The target was a VRR-NUC domain protein.

Target sequence: MRAIIQQTERSVNRKMLERDIEKKLVAGVKKLGGRAYKFVSPGNIGVPDRIVIWPDGSIEFIELKTAKGQLSKTQATQIARLQAMECNVHILYGMDAVNAYLNVRSMKHGV

Starting binder sequence: MEENMNVEELKEDIEMIEFFIEMIEKIVKEREEAGDDDEISKRWNRAFKAIIMFFKKQLEKVKKRLEEAEKEEQ

Modelled complex:
């Protein structure tokens, strides 16, 4: 009983943290002059669900995870395929990784 | 590549790249229909078109690999 309650609370907290991470990425990219698009396709299981496009013509595939999140086998396979096609793919674990990502881009794209 | 990709895997990659191209082309079409013709909008359209060309280049590479893989199956 206690373990079930703790697991439920942990699941809710993880979901809220993922939403906060997504909001930070989207808002941060927009502030730096880029655009974050949600990528949703029924036939593309495991593909990163965010695409960031910059006005210099660069594109980045972004997979967001909580700090302790893990890639599924399907996600890892699709990321490797994208990388083999010379795509830029970033897996960002937690808010600190998103902040670091945005900091690097603030030096490159500037606001 | 890690290994020779089989025909099914190459077809899946083609479908994925074609979906990316279609997604970006839809964005460009919507922006052009909005009628914005300022320099910022032109820069963005140029950026999107460059991304489309990148994916078209990758698509051609995968299509060539598919043709070769289909010949090996004969």
């Amino acid at each position: 009983m206690r373990a079930i309650i703790q697991q439920t609370e942990r699941s809710v907290n993880r979901k809220m943290l993922e939403r906060d991470i997504e909001k930070k990425l989207v808002a941060g990219v927009k502030k730096l002059g880029g655009r974050a698009y949600k990528f949703v396709s029924p036939g593309n299981i495991g593909v990163p669900d965010r695409i960031v496009i910059w006005p210099d013509g660069s594109i980045e595939f972004i997979e967001l995870k909580t700090a302790k999140g893990q890639l599924s086998k399907t996600q890892a396979t699709q990321i490797a395929r994208l990388q083999a096609m010379e795509c830029n793919v970033h897996i960002l674990y937690g808010m600190d990784a998103v902040n670091a990502y945005l900091n690097v881009r603030s030096m490159k794209h500037g606001v | 590549m890690e290994e020779n990709m089989n025909v099914e895997e190459l077809k899946e990659d083609i479908e994925m790249i074609e979906f990316f191209i279609e997604m970006i082309e839809k964005i460009v079409k919507e922006r052009e229909e909005a009628g914005d013709d300022d320099e910022i909008s032109k820069r963005w359209n140029r950026a999107f078109k460059a991304i489309i060309m990148f994916f078209k280049k990758q698509l051609e590479k995968v299509k060539k690999r598919l043709e070769e893989a289909e010949k090996e199956e004969q």

All the structures and outcomes that follow are computed predictions, and none has been checked by experiment.

## Trial 1: position 61

Under p.Lys61Arg, in the binder's second helix, predicted affinity for the target held roughly steady. Lysine had formed a salt bridge with target Glu86, and arginine did the same, so either positive side chain seemed to serve. The starting design remained the incumbent, our best so far.

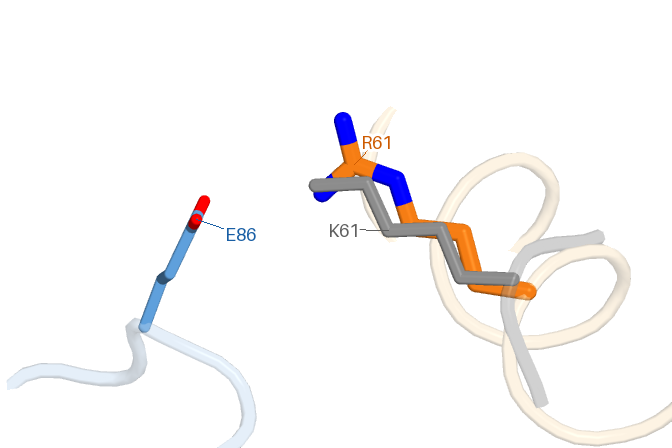
Here p.Lys61Arg is shown beside target Glu86, with the old side chain gray, the new one orange and target residues blue. The close-ups each come from a single predicted structure, whose polar contacts are dashed; some don't hold up in repeat predictions, and the text doesn't count them.

## Trial 2: position 47

When p.Ala47Ser was introduced in the second helix, the modelled complex was weaker. Alanine had rested against target Pro55, whereas the serine variant could not be placed reliably. A hydroxyl may be a poor match for that nonpolar ring. We kept alanine.

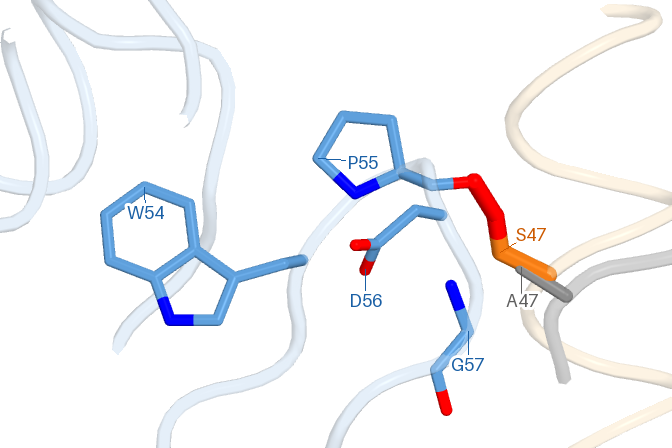
The site of p.Ala47Ser is shown with target Trp54, Pro55, Asp56 and Gly57.

## Trial 3: position 58

Predicted engagement of the target by the p.Gln58Met variant persisted essentially unchanged. From the second helix, glutamine had only grazed target Met85 and Glu86. Methionine did pack against Met85, but this added nonpolar contact brought no clear benefit, and glutamine stayed.

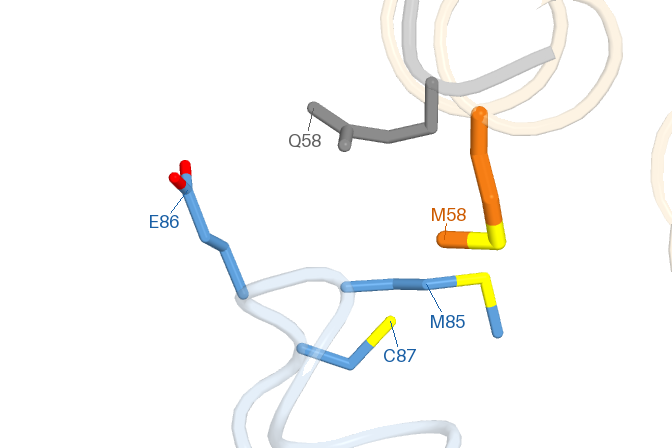
This view shows p.Gln58Met with target Met85, Glu86 and Cys87.

## Trial 4: position 16

Next came p.Met16His, in the first helix, and the predicted verdict was an impaired binder. Methionine had lain against target Leu82 and Met85; with histidine, the binder's placement became uncertain. A rigid, polar ring probably suited that greasy patch less well than a flexible, nonpolar chain. Methionine was retained.

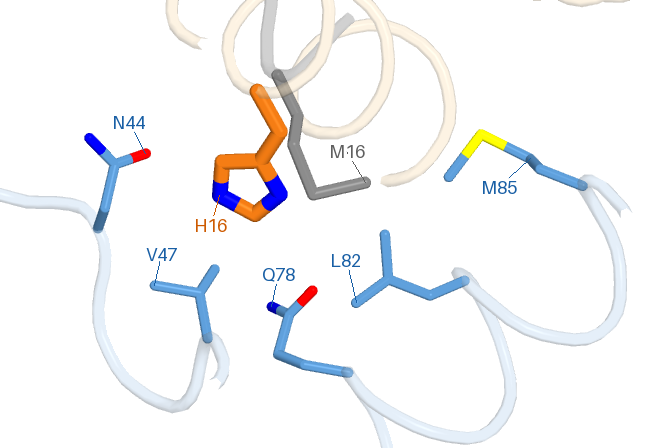
Target Val47, Gln78, Leu82 and Met85 are drawn around p.Met16His.

## Trial 5: positions 31, 44 and 47

Under p.Arg31Trp, p.Trp44Tyr and p.Ala47Asn together, predicted affinity fell sharply. In the first helix, Arg31 had sat near the like charge of target Arg35. In the second, Trp44 had covered target Gly34, Arg35, Ile53, Trp54 and Pro55, with binder Ala47 also against Pro55.

The variant had no dependable docking arrangement and was dropped. A polar residue at 47 echoed trial 2, but we could not blame any one substitution.

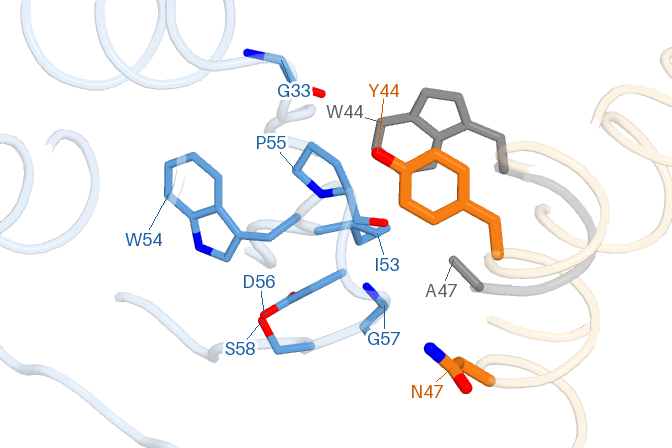
Both p.Trp44Tyr and p.Ala47Asn are shown beside the target stretch from Ile53 to Ser58.

## Trial 6: position 12

When p.Glu12Gln was introduced in the first helix, the predicted complex was tighter. Glutamate had made a salt bridge with target Arg81, while neutral glutamine merely brushed target Asn44 and Arg81. Binder Phe20 also lost touch with target Leu82. These contacts did not explain the gain, though evidently that salt bridge was dispensable. The variant became the incumbent.

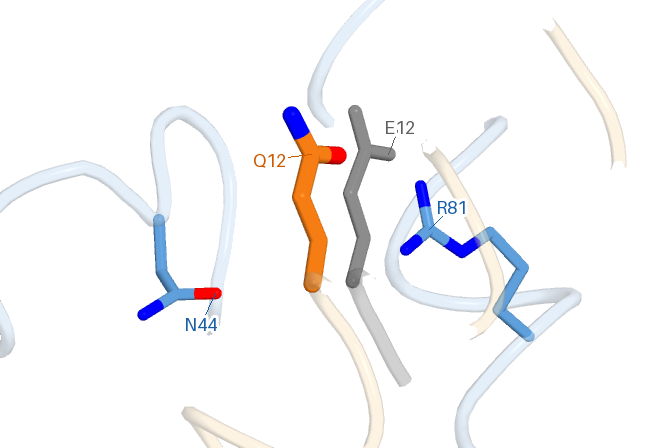
Target Asn44 and Arg81 accompany p.Glu12Gln.

## Trial 7: position 61

Modelled engagement by the p.Lys61Pro variant waned. The lysine's salt bridge to target Glu86 vanished, and proline found no lasting contact. Proline also lacks the backbone hydrogen that a helix relies on, so lost charge, a disturbed second helix or both might have been responsible. Lysine stayed.

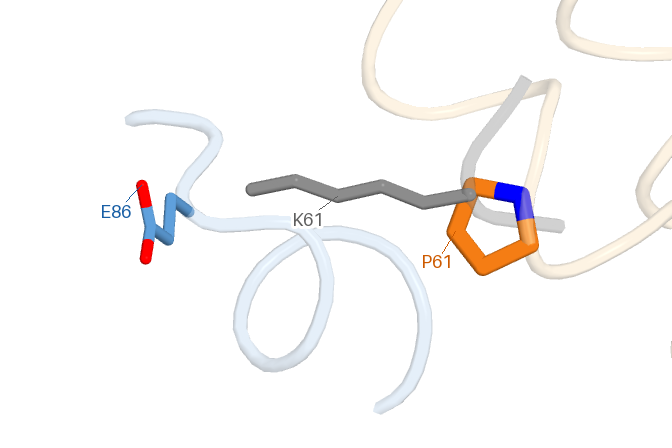
This close-up shows p.Lys61Pro and target Glu86.

## Trial 8: position 20

For p.Phe20Arg, in the first helix, the predicted verdict was a severely impaired binder. Phenylalanine had nestled against target Phe39, Ile51 and Phe61, and with arginine no trustworthy complex emerged. Burying a charge among those hydrophobic side chains was probably too costly. The incumbent stood.

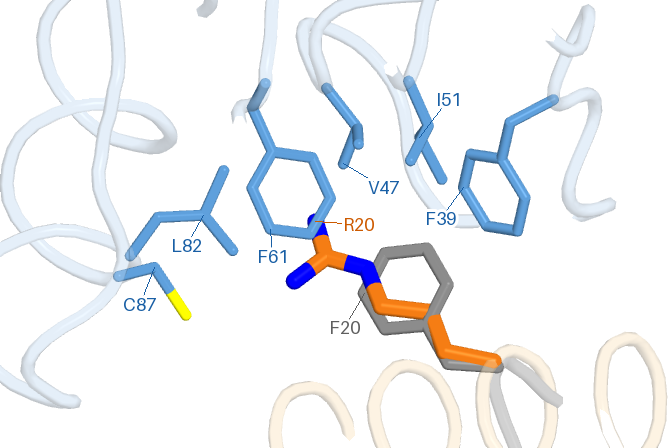
The p.Phe20Arg variant is laid onto the earlier design's pose, among target Phe39, Val47, Ile51, Phe61 and Leu82.

## Trial 9: position 13

Under p.Asp13Phe, also in the first helix, computed affinity stayed about level. Aspartate's salt bridge with target Arg81 gave way to a ring lying against Arg81 and Met85.

Elsewhere, binder Met5, Phe19 and Phe20 picked up target Arg81, Pro42 and Ile59, respectively, while binder Met16 lost target Leu82 and binder Phe54 lost target Cys87. Gains and losses may have cancelled, and the incumbent kept its aspartate.

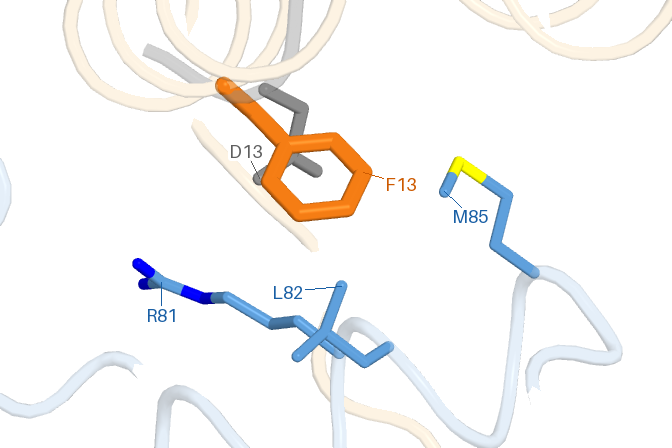
Target Arg81, Leu82 and Met85 are shown with p.Asp13Phe.

## Trial 10: position 23

When p.Met23Gln was introduced in the first helix, the modelled complex was tighter. In the incumbent, methionine had only skimmed target Phe39 and Ile51, whereas glutamine settled against Phe39. An amide can lie on an aromatic ring while staying partly exposed to water, which may have suited this spot. We carried Gln23 forward.

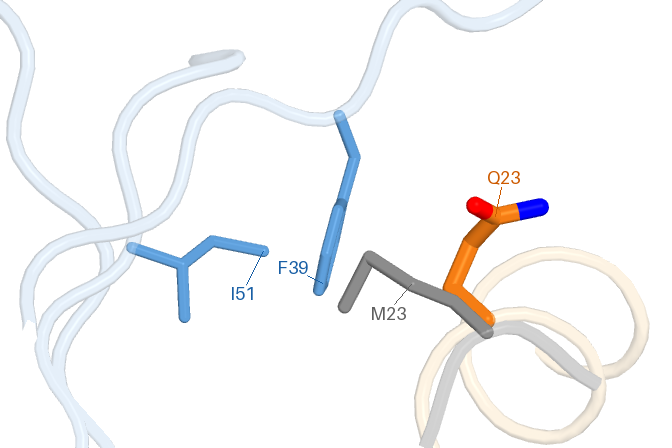
Here p.Met23Gln appears with target Phe39 and Ile51.

## Trial 11: position 40

Predicted engagement by the p.Ile40Val variant was much as before. Neither side chain made persistent contact with the target from this spot in the second helix, so trimming one carbon probably mattered little. Isoleucine remained.

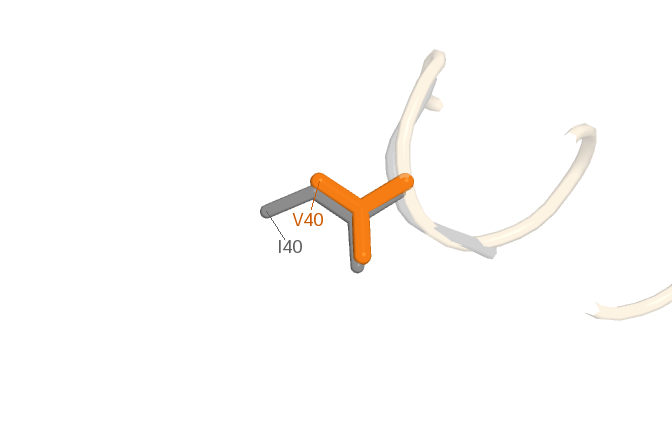
The view of p.Ile40Val has no target residue close enough to be drawn.

## Trial 12: positions 13, 20 and 31

For p.Asp13Phe, p.Phe20Met and p.Arg31Gln, all in the first helix, the predicted verdict was a roughly equivalent binder. Phe13 traded the salt bridge with target Arg81 for packing on Arg81, Leu82 and Met85. Met20 kept target Ile51 and Phe61 but exchanged Val47 for Phe39. Gln31 removed the like-charge pairing with target Arg35 and scarcely reached it.

Neighboring contacts shuffled too, with binder Met16 gaining target Phe39 as binder Gln23 lost it. In this company, a nonaromatic hydrophobic residue at 20 appeared tolerable. None of the three was adopted.

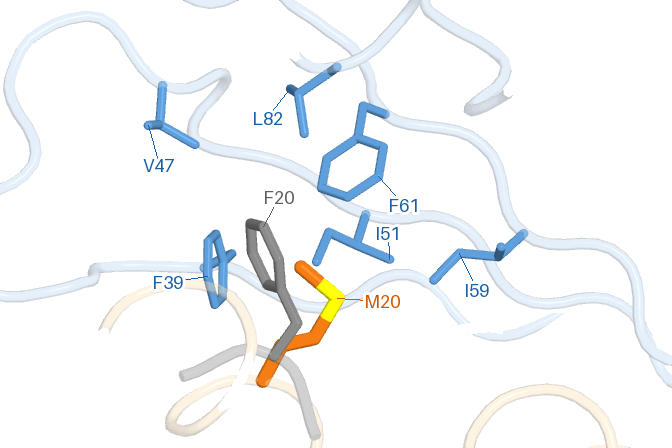
Target Phe39, Val47, Ile51, Ile59, Phe61 and Leu82 surround p.Phe20Met.

## Trial 13: positions 13, 44 and 64

Under p.Asp13Phe, p.Trp44Glu and p.Lys64Ala, predicted affinity went up. Phe13 again replaced a salt bridge with packing against target Arg81 and Met85. In the second helix, Glu44 kept tryptophan's contacts with target Ile53, Trp54 and Pro55 but gave up Gly34 and Arg35. Position 64 made no stable contact with either side chain.

The whole binder shifted. Its Gln12 now packed on target Gln78 and formed a backbone hydrogen bond with it, and its Glu15 reached target Ile45. Meanwhile binder Ile17, Phe20 and Ala47 lost target Met85, Ile51 and Pro55, respectively.

The new seating may explain the gain. Phe13 alone had been neutral in an earlier background, and the other two were never tested singly, so the credit belonged to the set. All three entered the incumbent.

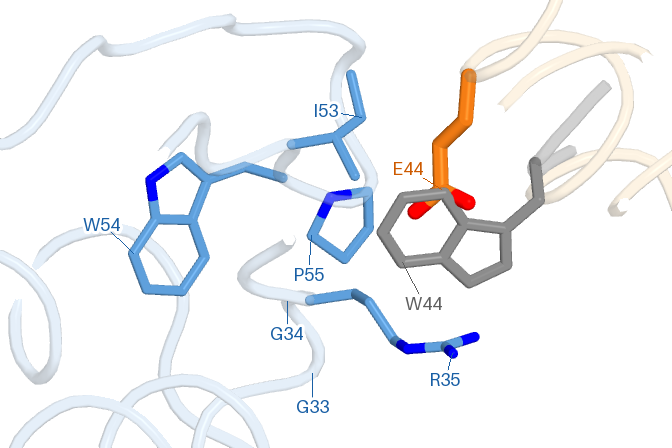
This view shows p.Trp44Glu with target Gly34, Arg35, Ile53, Trp54 and Pro55.

## Trial 14: position 31

When p.Arg31Met was introduced in the first helix, the predicted complex was hardly different. Arginine had by now formed a hydrogen bond with target Tyr37, while methionine made only glancing contact with Tyr37 and Arg35. Binder Glu44 gained a salt bridge to target Arg35 but left Pro55, and binder Ala47 left target Ile59. The exchange looked even, and arginine stayed.

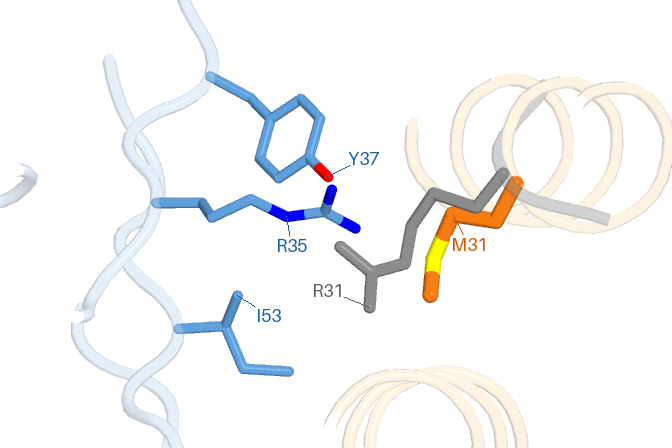
Target Arg35, Tyr37 and Ile53 are drawn beside p.Arg31Met.

## Trial 15: position 20

Computed engagement by the p.Phe20Leu variant intensified. Phenylalanine had touched target Phe39, Val47, Phe61 and Leu82, whereas leucine kept only Phe39 and Val47. The contacts alone did not account for this, but a smaller side chain may have let the first helix sit more comfortably. Together with the arginine and methionine variants, it suggested that position 20 needed to be nonpolar but did not need a ring. Leu20 joined the incumbent.

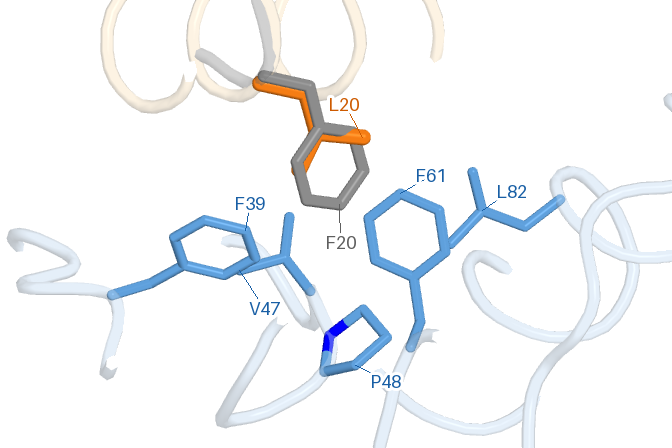
Here p.Phe20Leu is shown among target Phe39, Val47, Pro48, Phe61 and Leu82.

## Trial 16: position 58

For p.Gln58Met in this newer background, the predicted verdict was an equivalent binder. Glutamine in the second helix already packed against target Met85, and methionine took over that role, while binder Phe55 lost its own contact with Met85. As in trial 3, a greasier side chain offered no evident advantage, so glutamine was kept.

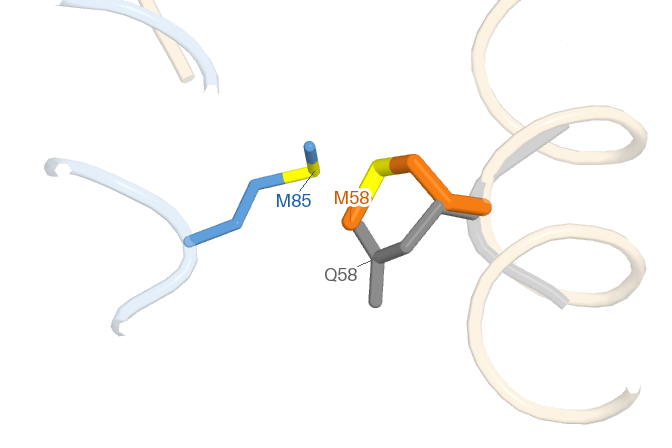
This close-up shows p.Gln58Met with target Met85.

## Trial 17: position 36

Under p.Asp36Glu, in the loop between the binder's helices, predicted affinity barely moved. Aspartate had made no consistent contact, and the longer glutamate reached target Arg35 to form a salt bridge. Binder Phe19 lost target Pro42. A bridge from a loop, probably exposed to water, may be worth little, and the incumbent stood.

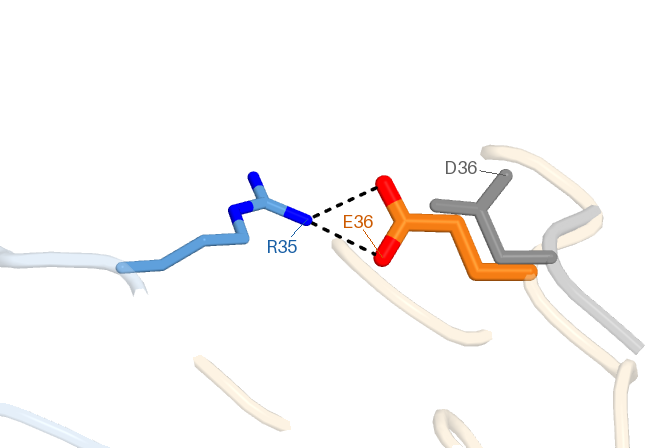
Target Arg35 is drawn with p.Asp36Glu.

## What the predictions favor

The best design came from trial 15 and carried p.Glu12Gln, p.Asp13Phe, p.Phe20Leu, p.Met23Gln, p.Trp44Glu and p.Lys64Ala. It was predicted to bind far better than the starting design, with a confidently modelled interface.

Final binder sequence: MEENMNVEELKQFIEMIEFLIEQIEKIVKEREEAGDDDEISKRENRAFKAIIMFFKKQLEKVKARLEEAEKEEQ

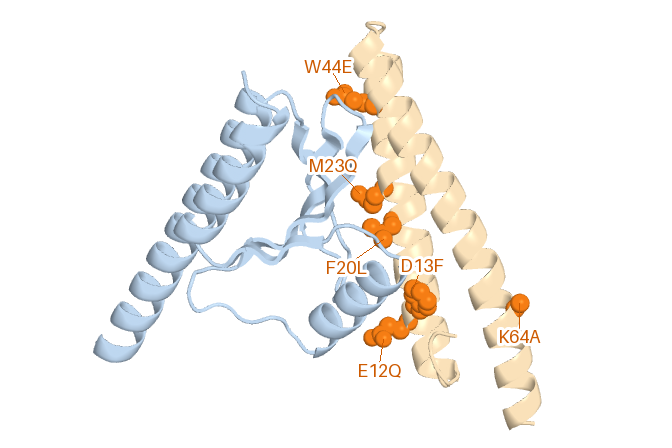
The whole final complex is shown with the target pale blue, the binder pale orange and the side chains that differ from the start as orange spheres.

The predictions favor a largely nonpolar face spread over both binder helices. On the first, they favor flexible, hydrophobic Met16 against target Val47 and Leu82, and moderately sized Leu20 against target Phe39 and Val47. Binder Phe19 covered the target loop around Phe39 to Val47, although it was never varied.

On the second helix, small, nonpolar Ala47 was preferred to serine and ended up beside target Gly57 and Ile59. Binder Phe48, Ile51, Phe54 and Phe55, also never varied, covered a hydrophobic surface that included target Tyr37, Ile53, Ile59, Phe61 and Met85.

Around that core, the predictions favor neutral amides, with binder Gln12 by target Gln78 and Arg81, and binder Gln23 on target Phe39. Binder Phe13 and Glu44 were favored only as a set with Ala64. Salt bridges were an unreliable guide, since those to target Arg81 could be given up and new ones to target Arg35 brought no clear gain.

The predictions argue against a positive charge at binder position 20, histidine at 16, a polar side chain at 47 and proline at 61.